Interviewer: The target is a TNase-like domain-containing protein from Methanomicrobia: MLAALVVGSCYAHPNEAKGTVKSISRGDTFVVDGVGQVRLADVVAPDVTSMDGVHSKQYALEQLLNVQVFLDMDNVTGYNPEGTTVCVVYLANPNGTPNLNRIYNRMIVDAGFARLADDGGNEFDPADWYPGENVTA

The starting minibinder is: QLSEEMRRRKREVRDEIQMIMYEAMLRVLDEMKRRMREARRRRGEDDEDDEEEIDYLFDLIELPAHRIFQRFDRFLDRFLDRIFGQ

Co-folded model of the target and the binder:
């Protein structure tokens, strides 16, 4: 009897969301309308006190400002509306559907404006963004 | 050895000048935002939606800043090449 009550609740995943990017502070940090501040999982952009950080922020402005994104929020840290939510961020197609092949976390690294920084404290594995490639830790 | 040191110093000077220019742009944009909000307040049109709209519009102005800096960067590179003997 009590065992049946445990099965369904432990795996609820209410942390997926979508929204329009409204404000960008760093290449890896921005505000999504209806969600709050978002930081890229396993990616680090340079601080904006350097020109590398300025260029990283400019890339984010070009790709994200006023763009609808889909968020896969980290299950370990969860939705954090009063702070920063750690996410994998997907861009939308022009028709408003998610484009699961357009992973912003990967795009900014491949463009040279951020680096991979696998944080073992979250659920995401950057290797999943590079199918068919060997990613060494 | 001297050539590598000169290239490093050239890059450092370039980055420093670029940051000065970028920060100056931000100060101008912030002042323009402040003046726009003040003008709307004097007309009694100040509300919360106006502040978000103003912030968004000025982010749009910052968006082409990269292209402006690219043109400035080409001029700066030529100038620094003459100074650092390259």
């Amino acid at each position: 009897m009590l065992a049946a009550l445990v099965v369904g609740s432990c795996y609820a995943h209410p942390n997926e969301a979508k929204g329009t990017v409204k404000s960008i502070s760093r290449g890896d940090t921005f505000v999504v309308d209806g969600v709050g501040q978002v930081r890229l999982a396993d990616v680090v952009a340079p601080d904006v006190t350097s020109m590398d950080g300025v260029h990283s922020k400019q890339y984010a402005l070009e790709q994200l400002l006023n763009v609808q994104v889909f968020l896969d929020m980290d299950n370990v840290t969860g939705y954090n509306p009063e702070g920063t939510t750690v996410c994998v961020v997907y861009l939308a197609n022009p028709n408003g559907t998610p484009n699961l092949n357009r992973i912003y976390n990967r795009m900014i690294v491949d463009a040279g404006f951020a680096r991979l920084a696998d944080d073992g404290g979250n659920e995401f594995d950057p290797a999943d963004w590079y199918p068919g490639e060997n990613v060494t830790a | 050895q001297l050539s590598e040191e000169m290239r490093r110093r050239k890059r450092e000077v370039r980055d420093e000048i670029q940051m000065i220019m970028y920060e100056a742009m931000l100060r101008v944009l912030d002042e323009m935002k402040r003046r726009m909000r003040e003008a709307r307040r004097r007309r009694g049109e100040d509300d919360e939606d106006d502040e978000e709209e103003i912030d968004y519009l000025f982010d749009l102005i910052e968006l082409p800043a990269h292209r402006i800096f690219q043109r400035f960067d080409r001029f700066l590179d030529r100038f620094l090449d003459r100074i650092f003997g390259q």

Designer: All structures here are models, so every effect on binding is a prediction rather than a measurement.

Interviewer: The first step makes the binder swaps Asp15Ala, Tyr56Phe, Glu62Gln and Leu63Ile. What do the old residues touch?

Designer: On the target, Asp15 meets Met51, Tyr56 contacts Leu65 and hydrogen-bonds to Asn66, Glu62 forms a salt bridge with Lys57, and Leu63 lies against Leu61 and Glu62. The variant ranks lower, with no reliable pose. Losing the hydroxyl and the bridging charge may matter, but the swaps cannot be separated.

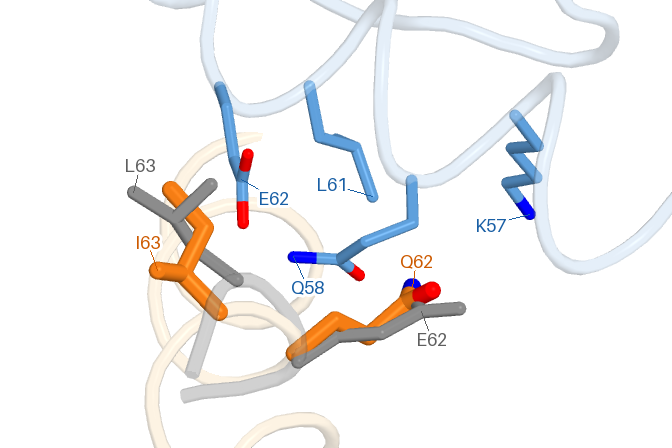
Leu63Ile and Glu62Gln near target Lys57, Gln58, Leu61 and Glu62, with old side chains gray, new ones orange and target residues blue. Here and below, any dashes link polar atoms that lie close in one sampled model; the text follows the consensus of the predictions, so the two can differ.

Interviewer: What about Gln18Asn, Tyr22His, Glu62Val and Ala65Ser?

Designer: In the first helix, Gln18 touches target Met51 and Tyr22 target Val54. In the second, Glu62 pairs with target Lys57, while Ala65 has no lasting contact. This ranks worse, and its placement is uncertain. Smaller side chains may fall short, and valine cannot form the salt bridge.

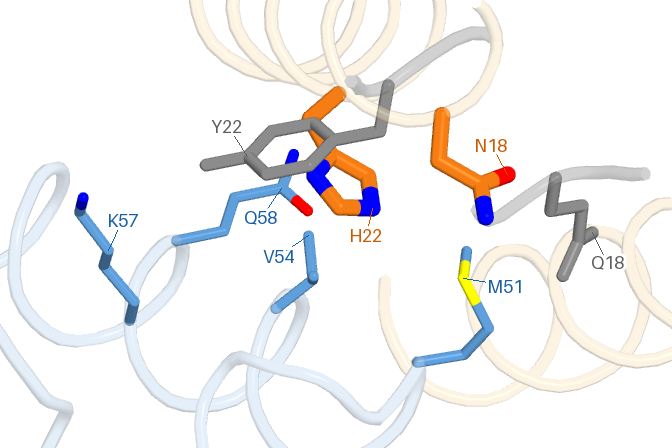
Tyr22His and Gln18Asn near target Met51, Val54, Lys57 and Gln58.

Interviewer: And Asp15Tyr with Met19Phe?

Designer: Both old residues touch target Met51, and Met19 also reaches Thr49, Ser50 and Val54. Predicted affinity is lower, without a trustworthy pose. Rigid rings may fit this loop and helix less well than flexible methionine. The starting design remains the current lead.

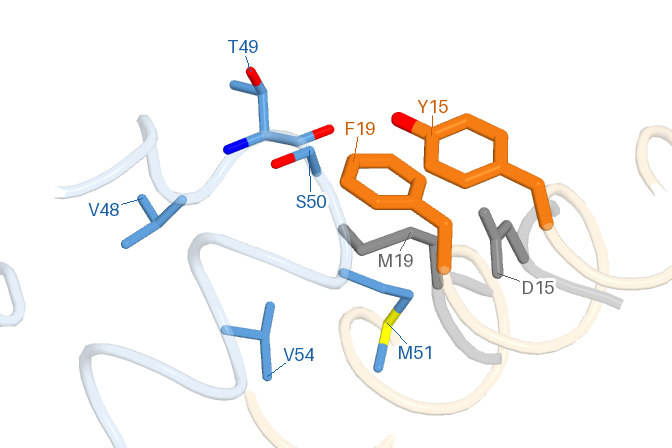
Met19Phe and Asp15Tyr near target Val48, Thr49, Ser50, Met51 and Val54.

Interviewer: How do Glu52Leu and Ile68Glu fare?

Designer: Neither old residue, both in the second helix, keeps contact with the target. The pair ranks higher and becomes the current lead. Leu52 now rests against Lys22 on a target strand, while Glu68 finds no partner. Leucine plausibly covers the lysine's hydrocarbon stem, though Glu68 could contribute indirectly.

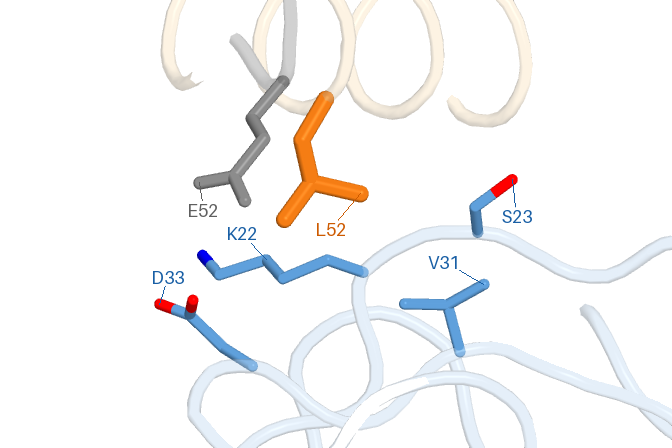
Glu52Leu near target Lys22, Ser23, Val31 and Asp33.

Interviewer: Next come Glu62Asp and His66Tyr.

Designer: Glu62 bridges to target Lys57 and touches Leu61, and His66 lies against target Gln58. The variant ranks far lower, with no dependable pose. Aspartate keeps the charge but may lack the reach, or tyrosine may crowd the target helix.

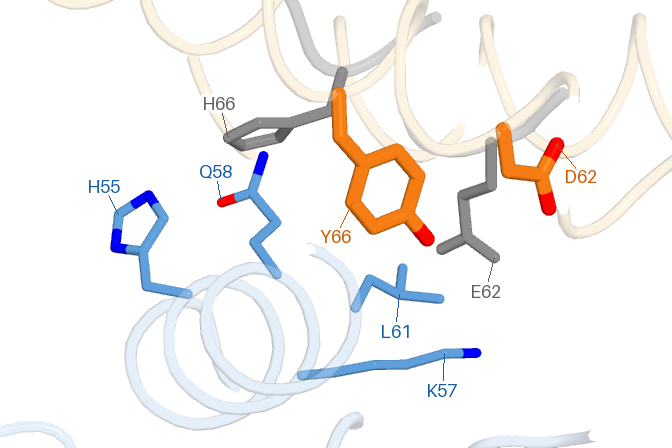
His66Tyr and Glu62Asp near target His55, Lys57, Gln58 and Leu61.

Interviewer: What happens with Met19His and Leu60Glu?

Designer: Met19 covers the patch around target Met51, and Leu60 meets Leu65 in a target loop. Predicted affinity is much lower, and the binder's position is unresolved. Both swaps put polar groups against greasy surfaces, which probably costs water contacts without compensation.

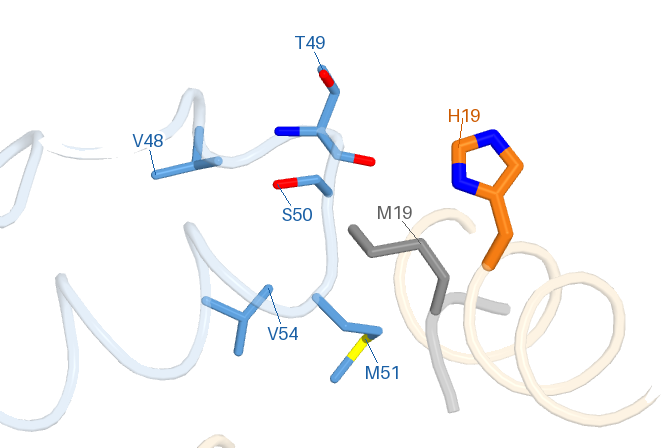
Met19His near target Val48, Thr49, Ser50, Met51 and Val54.

Interviewer: And Leu60Gln alone?

Designer: It replaces that same contact with target Leu65. It ranks far worse, again without a credible pose. This isolates position 60: even an uncharged polar group seems a poor substitute for leucine's hydrophobic contact.

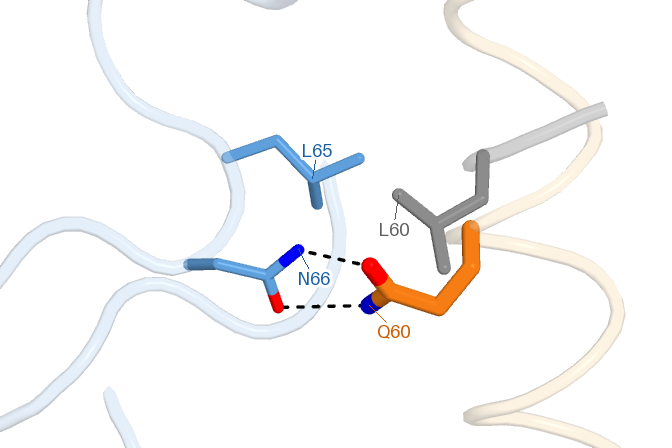
Leu60Gln near target Leu65 and Asn66.

Interviewer: What does His66Leu do?

Designer: His66 sits against target Gln58. The swap is predicted to improve binding greatly, and it joins the current lead. Leu66 keeps that contact, and binder Leu52 gains one with target Asp33. Leucine favors helices and may fit glutamine's methylene groups better than histidine does. A polar target residue need not have a polar partner.

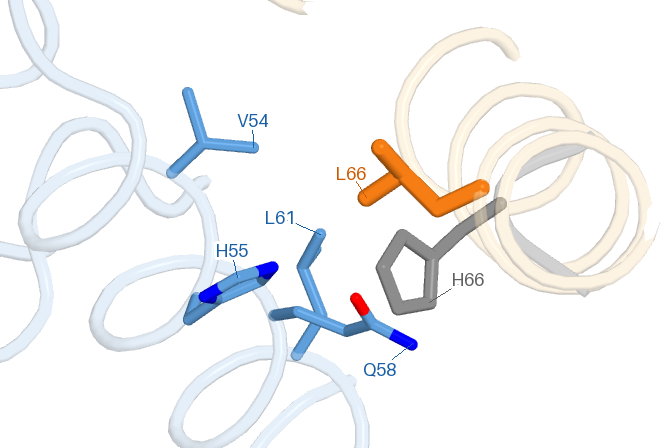
His66Leu near target Val54, His55, Gln58 and Leu61.

Interviewer: The next step combines Leu60Ala, Glu62Asp and Phe69Gln.

Designer: Leu60 touches target Leu65, Glu62 pairs with target Lys57, and Phe69 has no regular partner. The result ranks much lower, with no convincing pose. Shortening either contact residue could leave a gap, though the blame cannot be assigned.

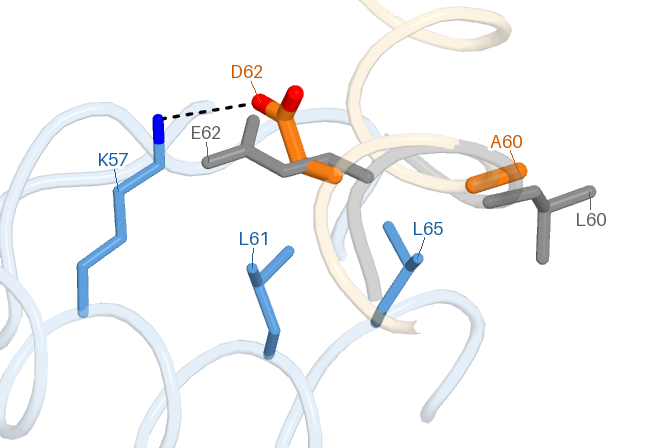
Glu62Asp and Leu60Ala near target Lys57, Leu61 and Leu65.

Interviewer: How about Tyr22Arg, Asp55Ser, Asp59Lys and Phe69Tyr?

Designer: On the target, Tyr22 touches Val54, Asp55 grazes Lys22 and Ser23, and Asp59 hydrogen-bonds to the Ile24 backbone while contacting Leu61 and Leu65. Phe69 makes no lasting contact. This ranks far worse, and the binder shifts to another pose. Arg22 hydrogen-bonds to target Asn101, Ser55 meets Pro14 and Lys18, Lys59 meets Ala17, and Tyr69 stays free. Lysine cannot accept a hydrogen bond as aspartate can, and the added positive charge may suit a site containing target Lys22 and Lys57 poorly.

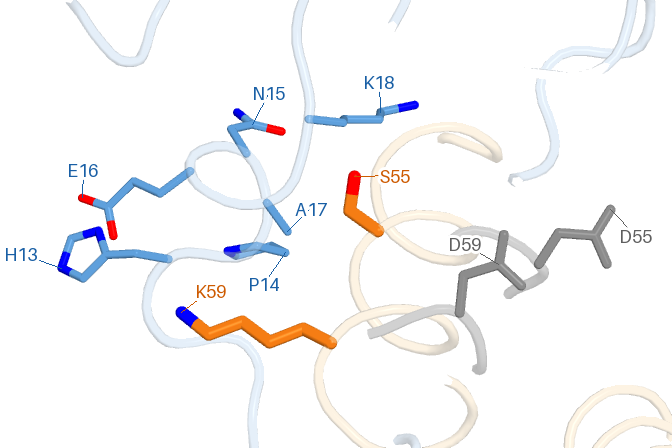
Asp59Lys and Asp55Ser with target residues His13 through Lys18.

Interviewer: What follows from Arg11Lys, Leu26Lys and Tyr56Leu?

Designer: Of the old residues, only Tyr56 holds the target, touching Lys22, Leu65 and Asn66, with a hydrogen bond to the last. The variant ranks better and becomes the current lead. Leu56 keeps those neighbors and trades that bond for a backbone-to-backbone one with target Lys22. Binder Asp55 settles against target Ser23, while binder Glu62 leaves target Leu61. The smaller leucine may allow a closer approach, but it isn't tested alone. Lys11 has no partner, and Lys26 sits near the like-charged target Lys57, hardly an obvious benefit.

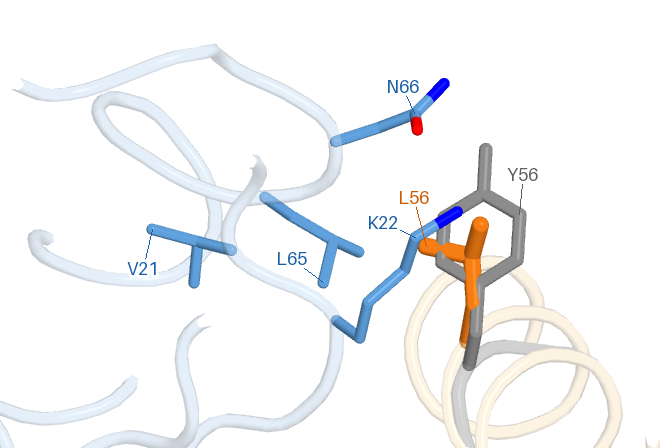
Tyr56Leu near target Val21, Lys22, Leu65 and Asn66.

Interviewer: And Ile61Gln?

Designer: Ile61, in the second helix, has no persistent target contact. The swap is predicted to impair binding. Gln61 has no partner either, but binder Arg67 loses its salt bridge with target Glu62, and Tyr22 leaves target Val48. Meanwhile, binder Asp15 and Glu62 regain target Met51 and Leu61, respectively. Isoleucine may help support the binder's own fold.

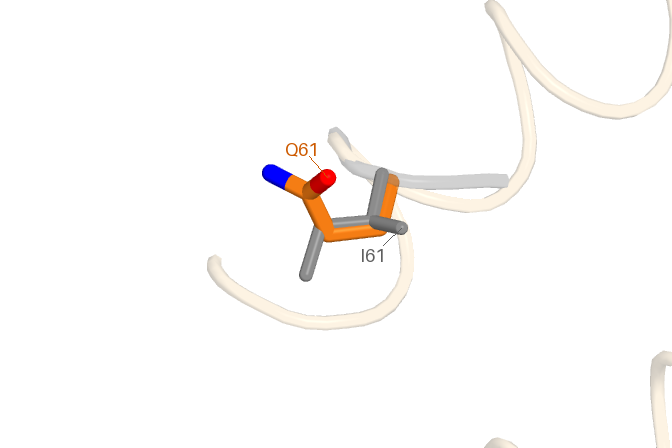
Ile61Gln, with no target residue close enough to draw.

Interviewer: Then come Gln18Asn, Lys26Ala and Leu52Trp.

Designer: Gln18 touches target Met51, Lys26 is near target Lys57, and Leu52 contacts target Lys22 and Asp33. Predicted affinity is lower. Asn18 keeps its contact, Ala26 has none, and Trp52 lies on target Val31 instead. Binder Glu62 regains target Leu61, but Tyr22 loses target Val48, and Leu56 loses both its bond and its packing with target Lys22. The bulky tryptophan may push this end of the helix away.

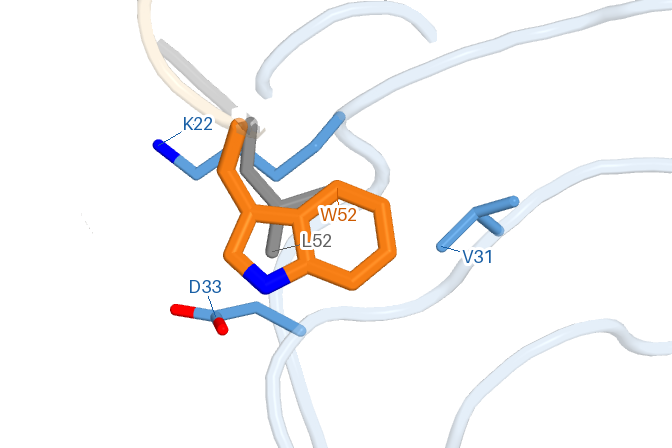
Leu52Trp near target Lys22, Val31 and Asp33.

Interviewer: What about Tyr22Lys, Leu60Ile and Gln70Tyr?

Designer: On the target, Tyr22 contacts Val48 and Val54 and hydrogen-bonds to Lys57, Leu60 meets Leu65, and Gln70 brushes Gln58. The variant ranks far lower, and no pose is well supported. Lysine could repel target Lys57, while isoleucine, although hydrophobic, branches nearer the backbone and may fit differently.

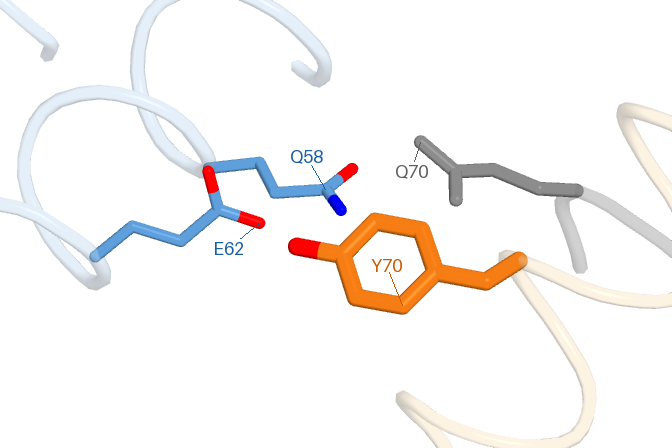
Gln70Tyr near target Gln58 and Glu62.

Interviewer: How do Glu4Pro, Glu38Ala, Pro64Ala and Phe69Met turn out?

Designer: None of the old residues keeps contact with the target. Together the swaps rank higher and enter the current lead. The new residues stay clear too, though binder Asp15 gains target Met51, Asp59 gains target Ser23, and Tyr22 loses target Val48. These contacts don't clearly explain the result. Removing a proline from within the second helix might steady it.

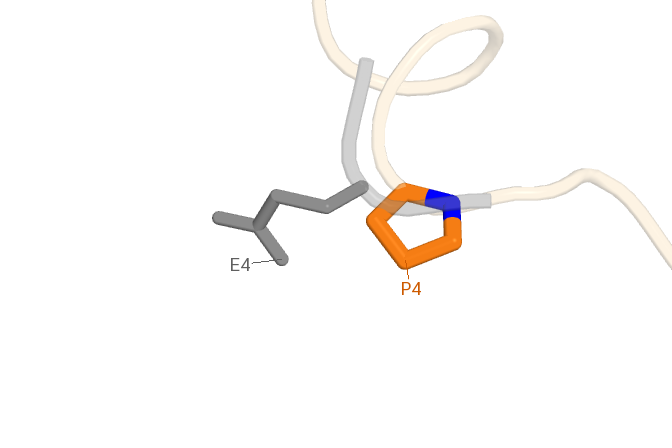
Glu4Pro, with no target residue close enough to draw.

Interviewer: And Asp77Glu?

Designer: Asp77, late in the second helix, has no stable target contact. The ranking is essentially unchanged, so the current lead stays. Glu77 also has no partner, as might be expected of a conservative swap outside the interface.

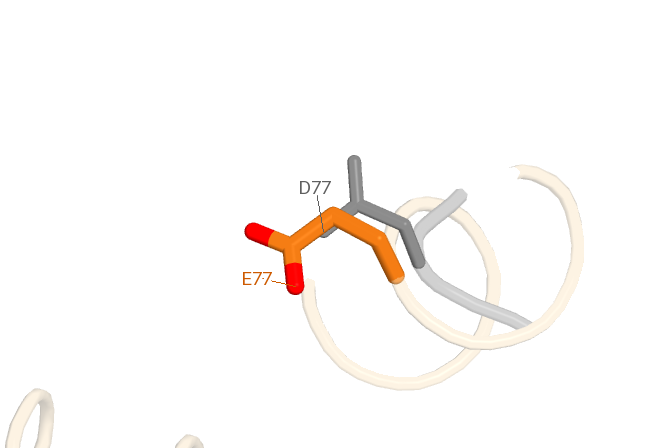
Asp77Glu, with no target residue close enough to draw.

Interviewer: Which design comes out best overall?

Designer: The one carrying Glu4Pro, Arg11Lys, Leu26Lys, Glu38Ala, Glu52Leu, Tyr56Leu, Pro64Ala, His66Leu, Ile68Glu and Phe69Met. It ranks far higher than the start, with a confidently predicted interface.

Its sequence is: QLSPEMRRRKKEVRDEIQMIMYEAMKRVLDEMKRRMRAARRRRGEDDEDDELEIDLLFDLIELAALREMQRFDRFLDRFLDRIFGQ

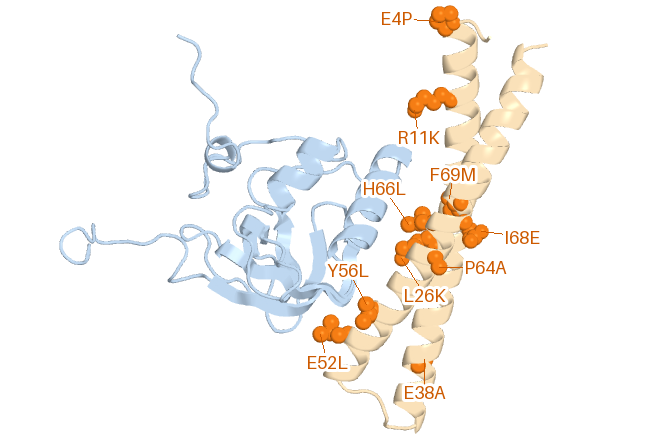
The final complex, with the target pale blue, the binder pale orange and side chains that differ from the start as orange spheres.

Interviewer: So what does this target want from a binder?

Designer: The predictions favor leucines along the second helix: position 52 against target Lys22 and Asp33, 56 and 60 against target Leu65, 63 against target Leu61, and 66 against target Gln58. Single swaps directly support those at 60 and 66.

Around them, the best model keeps complementary polar groups: binder Glu53 with target Lys22, Asp59 with the target Ile24 backbone, Glu62 with target Lys57, Arg67 with target Glu62, and Gln70 with target Gln58. On the first helix, Asp15, Gln18 and flexible Met19 cover target Met51, while Tyr22 meets target Val54 and Lys57.

The predictions disfavor glutamine at binder position 60 or 61. With less certainty, since these swaps come in groups, they also argue against other replacements for Leu60, shortening or neutralizing Glu62, rings at 19, a bulky residue at 52, and positive charges at 22 or 59.